The binder covers a mostly helical surface of a RelE-family toxin from Lachnospiraceae, where hydrophobic side chains lie among charged and polar ones, next to a stretch of strand. The binder is a nanobody, and both chains are numbered sequentially, without an antibody numbering scheme. All structures and outcomes here are computed, not measured, so real binding may differ.

Target: MEYSNFSYYLTDCAQNDLANIVEYIDRELCNRDAAISFIQHFEKEMENLCKFPNIGSRLNNIYLKRNDICKVTVKNYIVYYFVEKRKNMIVVVRIGHSLQNQDNLLK

Starting nanobody: DVQLVESGGGLVQAGGSLRLSCAASGFHLELYYMYWGRQAPGKGREWVSGISWTGTSTAYASSVKGRFTISRDNAKNTLYLQMNNLKPEDTALYYCARGFGWFPPGYAYWGQGTQVTVSS

Predicted complex (target, then binder):
């Protein structure tokens, strides 16, 4: 089976989202092991996405300026991204809780 | 409060070695990718190296690959940069930062830096 040779990149907003999630679990929930586990799952899913860039679900949200935003799930969180095929790049734009309002997160 | 304090810089002759340290406080180093950057006089900040939170994966700028080694000691909450075979062009103020992925965000907090000066 041939794997794609993609890399991934977190935008500033996505890095901030990830930091807030990690710090919440580590500090507010006082659970560093769960924070480490979340990051491990995040990294593993991003590696899988880079091998198989078409595995995510495409959003069909008429309120977005882009029509190519996709999502994958990591535990209770949704990773929103688009694929920059010319650069073999997965661009993560936001990360939010699965119960969070998608429109507010992706504005 | 998040703090990153770099140390270990100094004056060294070309061909020499230095080991930089970046002591972190206010967060757990093991939850982050860590980076070294540098800034030579009159130039912008240049990414030098990055390391994954476990230390299993590392990346280097082409100008330092084979000469510099990034490492981390998560138990001591400290990041390191071993610099060997130093050249005059390595003269710069060296900074560390945290983030996720191979590159720090644009808003990343960097430490105060430690000066490395390489004489020919």
């Amino acid at each position: 089976m041939e794997y794609s040779n993609f890399s991934y990149y977190l935008t500033d907003c996505a890095q901030n989202d990830l930091a807030n999630i990690v710090e919440y679990i580590d500090r507010e929930l006082c659970n560093r092991d769960a924070a480490i586990s979340f990051i491990q799952h995040f990294e593993k899913e991003m590696e899988n996405l880079c091998k198989f860039p078409n595995i995510g679900s495409r959003l069909n949200n008429i309120y977005l300026k882009r029509n190519d935003i996709c999502k994958v799930t990591v535990k209770n969180y949704i990773v929103y991204y688009f694929v920059e095929k010319r650069k073999n790049m997965i661009v993560v734009v936001r990360i939010g809780h699965s119960l969070q309002n998608q429109d507010n997160l992706l504005k | 409060d998040v703090q990153l304090v770099e140390s270990g810089g100094g004056l060294v002759q070309a061909g020499g070695s230095l080991r930089l340290s970046c002591a972190a406080s206010g967060f757990h180093l093991e939850l982050y990718y860590m980076y070294w950057g540098r800034q030579a006089p009159g130039k912008g900040r240049e990414w030098v190296s990055g390391i994954s939170w476990t230390g299993t994966s590392t990346a280097y700028a082409s100008s330092v690959k084979g000469r510099f080694t990034i490492s981390r000691d998560n138990a001591k909450n400290t990041l390191y940069l071993q610099m060997n075979n130093l050249k005059p062009e390595d003269t710069a103020l060296y900074y560390c930062a945290r983030g996720f992925g191979w590159f720090p965000p644009g808003y990343a907090y960097w430490g105060q830096g430690t000066q490395v000066t390489v004489s020919s």

Each mutant is made from the best design so far, called the parent, and compared with it.

## Mutant 1: Y32K

Problem: In which direction does predicted affinity move with Y32K?

Solution: Sharply downward. In the parent, Tyr32 of CDR1 hydrogen-bonds to the target's Glu23. Lysine could in principle pair with that acid, yet the mutant cannot be placed reliably on the target. A flexible, charged chain apparently cannot substitute for the tyrosine ring and hydroxyl. The parent stays.

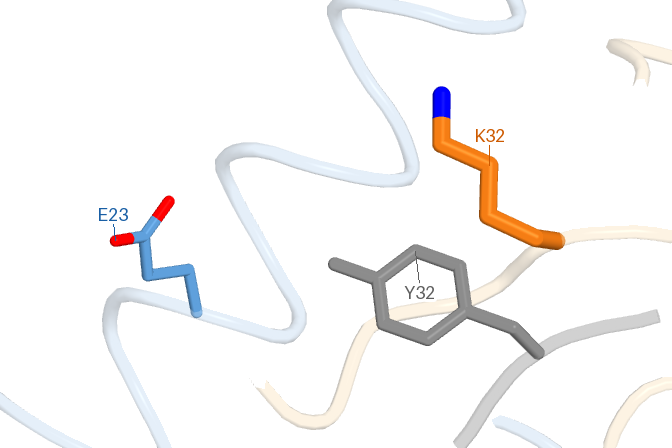
Y32K beside target Glu23, with the old side chain in gray, the new one in orange and the target in blue. Each close-up shows one of several predicted models, with close polar atoms joined by dashes; the text follows the consensus of the predictions, so the two can differ.

## Mutant 2: L31F and Y32L

Problem: Is binding expected to get worse or better with L31F and Y32L?

Solution: Much worse, most likely. The parent's Leu31, in CDR1, nestles against target Val22, Asp26, Ala35, Ile36 and Ile39. Phenylalanine may crowd this largely hydrophobic patch, while leucine at position 32 has no hydroxyl to offer target Glu23. No dependable complex emerges, and the blame cannot be divided. Both swaps are dropped.

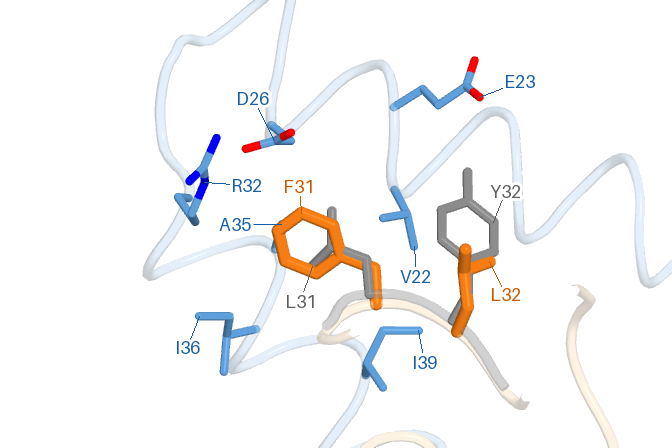
L31F and Y32L among target Val22, Glu23, Asp26, Ala35, Ile36 and Ile39.

## Mutant 3: Y32H and F100Q

Problem: If Y32H and F100Q are made, does predicted binding suffer?

Solution: Yes, severely. The parent's Phe100, in CDR3, rests on target Leu18, Ala19 and Val22, a nonpolar surface that probably suits glutamine poorly. Histidine is shorter than tyrosine and may not reach target Glu23. Either swap could be responsible, and the mutant's placement is uncertain. Neither is kept.

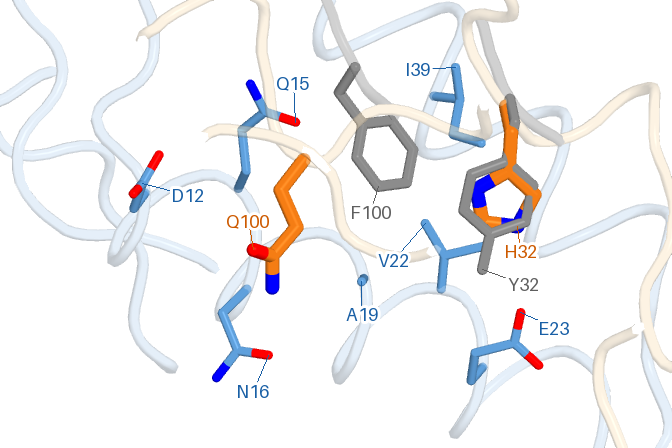
Y32H and F100Q laid onto the parent's pose, near target Gln15, Ala19, Val22 and Glu23.

## Mutant 4: Y32F and R98Y

Problem: Does pairing Y32F with R98Y sacrifice modelled binding strength?

Solution: Yes, a great deal. The target's Glu23 accepts a hydrogen bond from the parent's Tyr32 and forms a salt bridge with Arg98 of CDR3. These swaps remove both the hydroxyl and the positive charge, plausibly leaving the acid unsatisfied, though there is no trustworthy structure to confirm it. The pair is discarded.

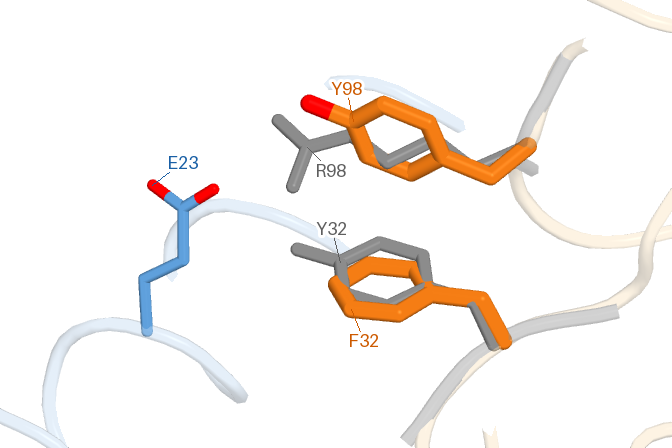
Y32F and R98Y around target Glu23.

## Mutant 5: Y32R

Problem: Categorise the prediction for Y32R: affinity-enhancing, affinity-reducing or affinity-neutral?

Solution: Strongly affinity-reducing. The parent's hydrogen bond to target Glu23 might seem easy to convert into a salt bridge, but arginine, like lysine, yields no convincing bound arrangement. With the binder's Arg98 already serving that acid, another positive charge may have little to offer. Tyrosine stays.

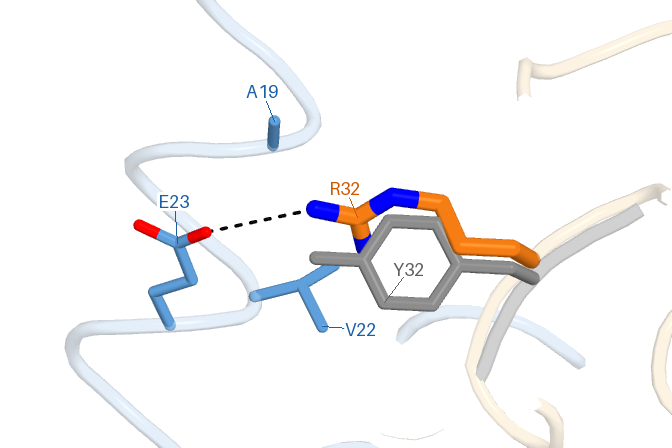
Y32R near target Ala19, Val22 and Glu23.

## Mutant 6: F27A

Problem: How is F27A predicted to fare against the target compared with the parent?

Solution: About equally. Phe27 of CDR1 only grazes target Glu23 and Arg27, and alanine makes no lasting contact. Hydrogen bonds from the binder's Gly26 backbone to target Arg27 and from its His28 to target Asp26 also disappear, at little apparent cost. With nothing gained, the parent stands.

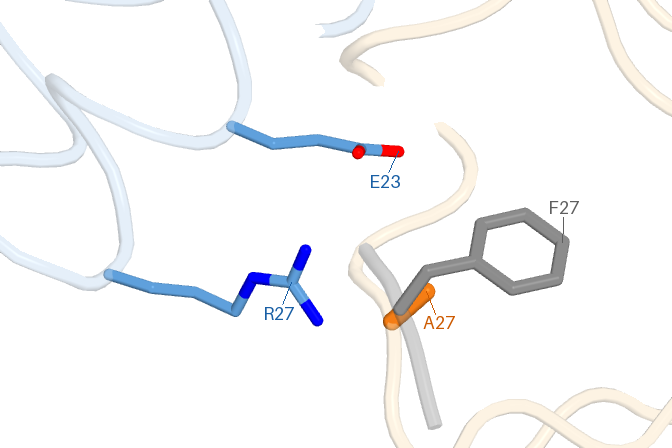
F27A beside target Glu23 and Arg27.

## Mutant 7: G106P

Problem: Which way does computed affinity move with G106P?

Solution: Downward. The backbone of Gly106, in CDR3, hydrogen-bonds to target Asp12. Proline, which lacks an amide hydrogen, merely leans on that residue. The binder's Pro105 also loses its packing against target Gln15, as does its Tyr107 against target Asp12, suggesting that the loop sits less snugly. Glycine is retained.

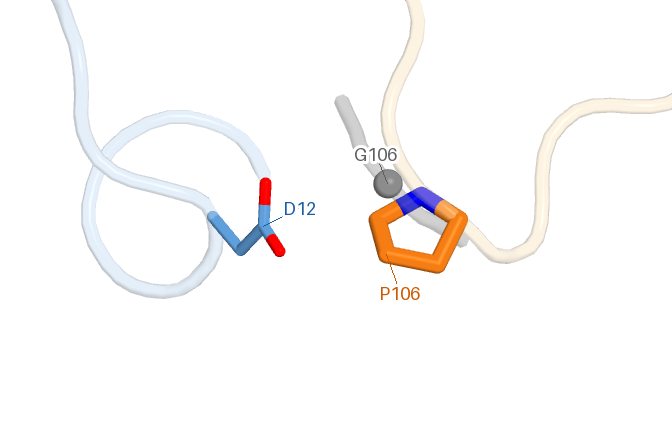
G106P next to target Asp12.

## Mutant 8: G26P

Problem: Can you tell whether predicted binding gets worse or better with G26P?

Solution: Worse, most likely. Gly26 of CDR1 makes a backbone hydrogen bond to target Arg27, whereas the mutant has no clear docking position. F27A loses that same bond without penalty, so the likelier cause is proline restricting the backbone at the start of the loop. The swap is dropped.

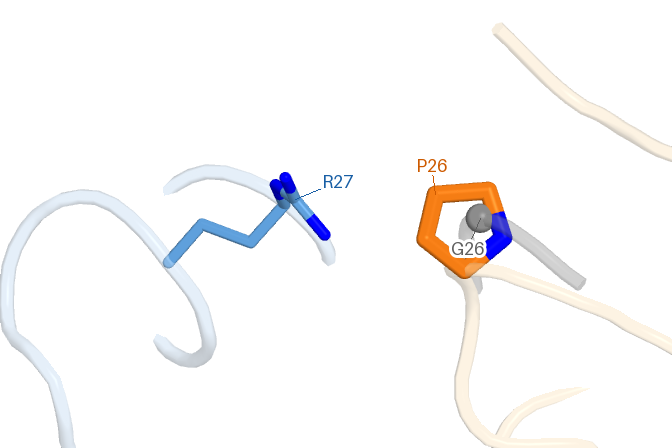
G26P next to target Arg27.

## Mutant 9: P104Q

Problem: If P104Q is made, is binding expected to suffer?

Solution: Yes, it is. Pro104 of CDR3 only brushes target Gln15, and the mutant's contacts cannot be read reliably, so contacts do not explain the loss. Proline may help to hold the loop in shape, and it stays.

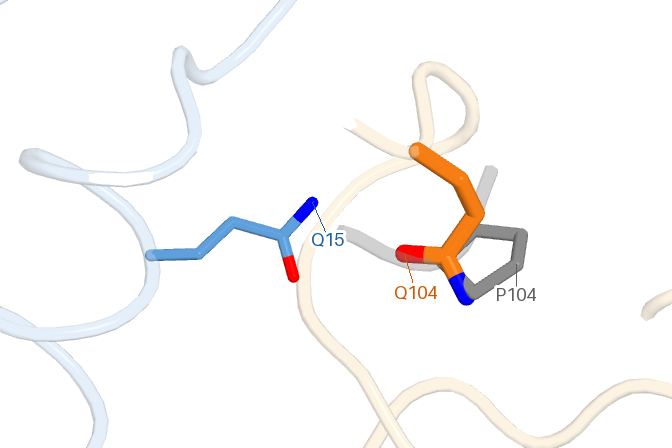
P104Q laid onto the parent's pose, near target Gln15.

## Mutant 10: L31N

Problem: Does L31N sacrifice predicted binding strength?

Solution: Yes, heavily. The parent's Leu31 covers nonpolar side chains including target Val22, Ile36 and Ile39, while the asparagine mutant finds no settled fit. The two side chains are broadly similar in size, so the cost probably comes from putting a polar amide on a greasy surface. The parent is unchanged.

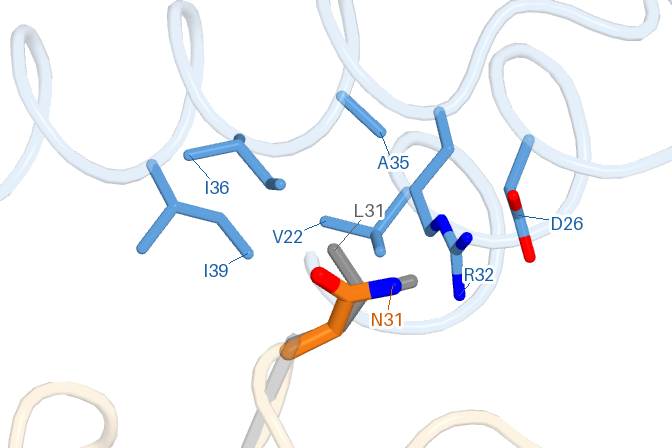
L31N laid onto the parent's pose, among target Val22, Asp26, Ala35, Ile36 and Ile39.

## Mutant 11: F100A

Problem: Is F100A computed to be affinity-enhancing, affinity-reducing or affinity-neutral?

Solution: Affinity-reducing, by a wide margin. Alanine could still make the parent's backbone hydrogen bond to target Gln15, but it cannot span target Leu18, Ala19 and Val22 as the ring does. No credible complex forms, which suggests that this hydrophobic bulk anchors CDR3. Phenylalanine remains.

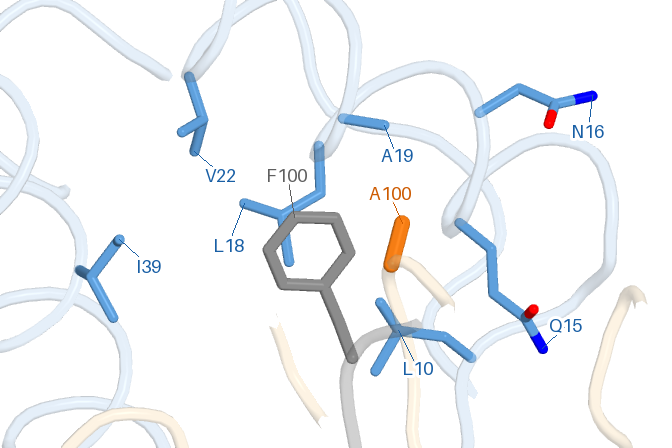
F100A facing target Gln15, Leu18, Ala19, Val22 and Ile39.

## Mutant 12: P105L

Problem: Briefly, how is P105L expected to fare compared with the parent?

Solution: It fares better. Pro105 of CDR3 lies against target Asp12 and Gln15. Leucine instead meets the target's strand, touching Tyr9 and forming a backbone-to-backbone hydrogen bond with Leu10, perhaps because replacing proline frees an amide hydrogen.

Elsewhere, the binder's Tyr32, Trp53 and Phe103 gain packing against target Ala19, Ile36 and Tyr9, respectively. Its Gly26 and Phe103 lose their backbone hydrogen bonds, and its Leu31 leaves target Ala35. This mutant becomes the parent.

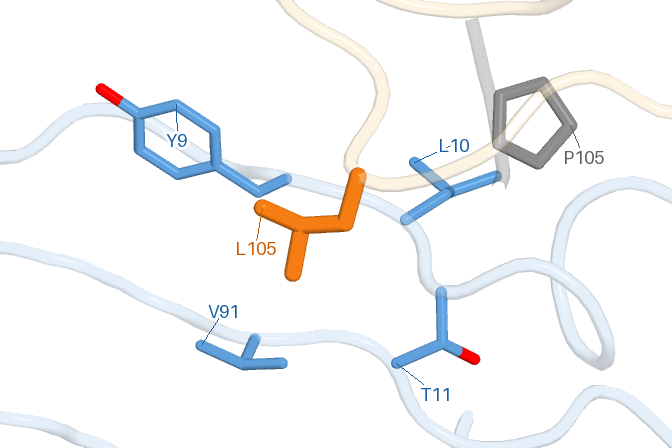
P105L with the old binder laid onto the new pose, near target Tyr9, Leu10, Thr11 and Val91.

## Mutant 13: Y32R

Problem: In which direction does predicted affinity move with Y32R in the new parent?

Solution: Steeply downward. The binder's Tyr32 now presses against target Ala19 and Glu23 while keeping its hydrogen bond to the latter. Arginine again leaves the complex ill-defined, probably because it cannot reproduce that combination of shape and bonding. The swap is rejected.

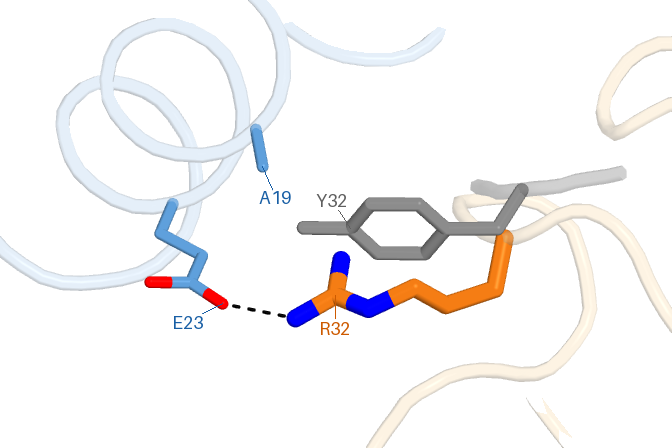
Y32R beside target Ala19 and Glu23.

## Mutant 14: W53R

Problem: Does modelled binding get worse or better with W53R?

Solution: Much better, most likely. Trp53 of CDR2 lies along target Ile36, Ile39, Gln40 and Glu43, hydrogen-bonding to the last. Arginine still touches target Ile39 and Glu43 and forms a salt bridge with the acid. That charge pairing plausibly drives the gain.

The binder's Leu31 also shifts from target Val22 and Ile39 to Ala35 and Ile36, its Phe100 reaches target Leu10, and its Glu30 loses packing against target Arg32. W53R is carried forward alongside P105L.

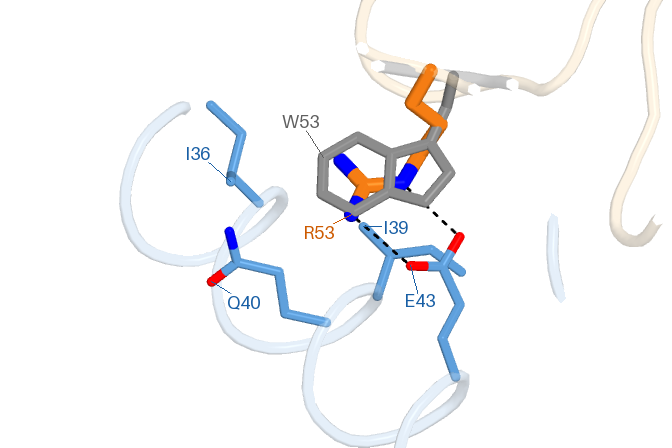
W53R along target Ile36, Ile39, Gln40 and Glu43.

## Mutant 15: R53K

Problem: If R53K is made, does computed binding suffer?

Solution: Yes, badly. Lysine preserves the charge that the parent presents to target Glu43, yet gives no reliable binding geometry. Since uncharged tryptophan does support a defined complex, reach and shape probably matter too: arginine and tryptophan both offer a flat hydrogen-bonding group that lysine lacks. Arginine stays.

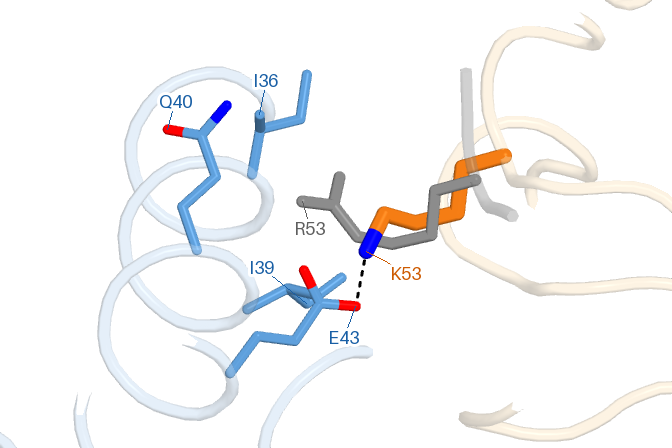
R53K along target Ile36, Ile39, Gln40 and Glu43.

## Mutant 16: S52T and L105P

Problem: Does combining S52T with L105P sacrifice predicted binding strength?

Solution: No, predicted strength improves. Position 52 in CDR2 makes no persistent target contact as serine or threonine. Restoring the binder's Pro105 trades contacts with target Tyr9, Leu10 and Thr11, including the backbone hydrogen bond, for packing against Gln15. The binder's Phe103 regains its backbone hydrogen bond to target Gln15, while its Glu30 and Phe100 settle against target Arg32 and Val22, respectively.

Neither swap can be credited alone. Threonine may act indirectly, or proline may suit the loop better once the binder has Arg53. Both are kept.

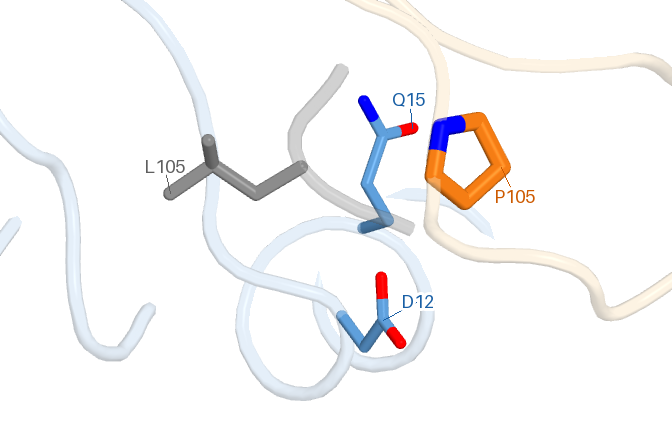
L105P with the old binder laid onto the new pose, near target Asp12 and Gln15.

## What this target wants from a binder

Mutant 16 is the best design overall and is predicted to bind far better than the start, from which it differs by S52T and W53R.

Final nanobody: DVQLVESGGGLVQAGGSLRLSCAASGFHLELYYMYWGRQAPGKGREWVSGITRTGTSTAYASSVKGRFTISRDNAKNTLYLQMNNLKPEDTALYYCARGFGWFPPGYAYWGQGTQVTVSS

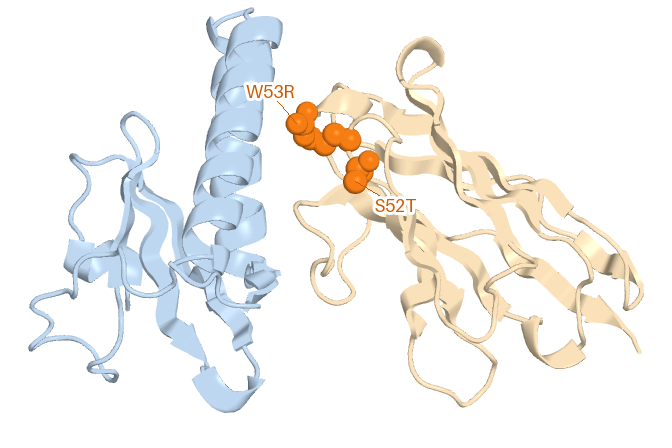
The final complex, with the target in pale blue, the binder in pale orange and the S52T and W53R side chains as orange spheres.

The predictions favor hydrophobic anchors on the target's helices, flanked by well-shaped partners for its acids. The binder's Leu31 and Phe100 supply the anchors. Its Tyr32 and Arg98 serve target Glu23, although Arg98 is never changed alone, and its Arg53 pairs with target Glu43.

In the binder's loops, the predictions favor glycine at 26 and 106 and proline at 104. Position 27 tolerates alanine, while the choice of leucine or proline at 105 may depend on the rest of the design.

The swaps to avoid are those that make Leu31 polar, shrink Phe100, replace Tyr32 or put proline in place of either glycine. Opposite charge alone appears insufficient: lysine at binder position 32 or 53, or arginine at 32, greatly weakens predicted binding despite a neighbouring target glutamate.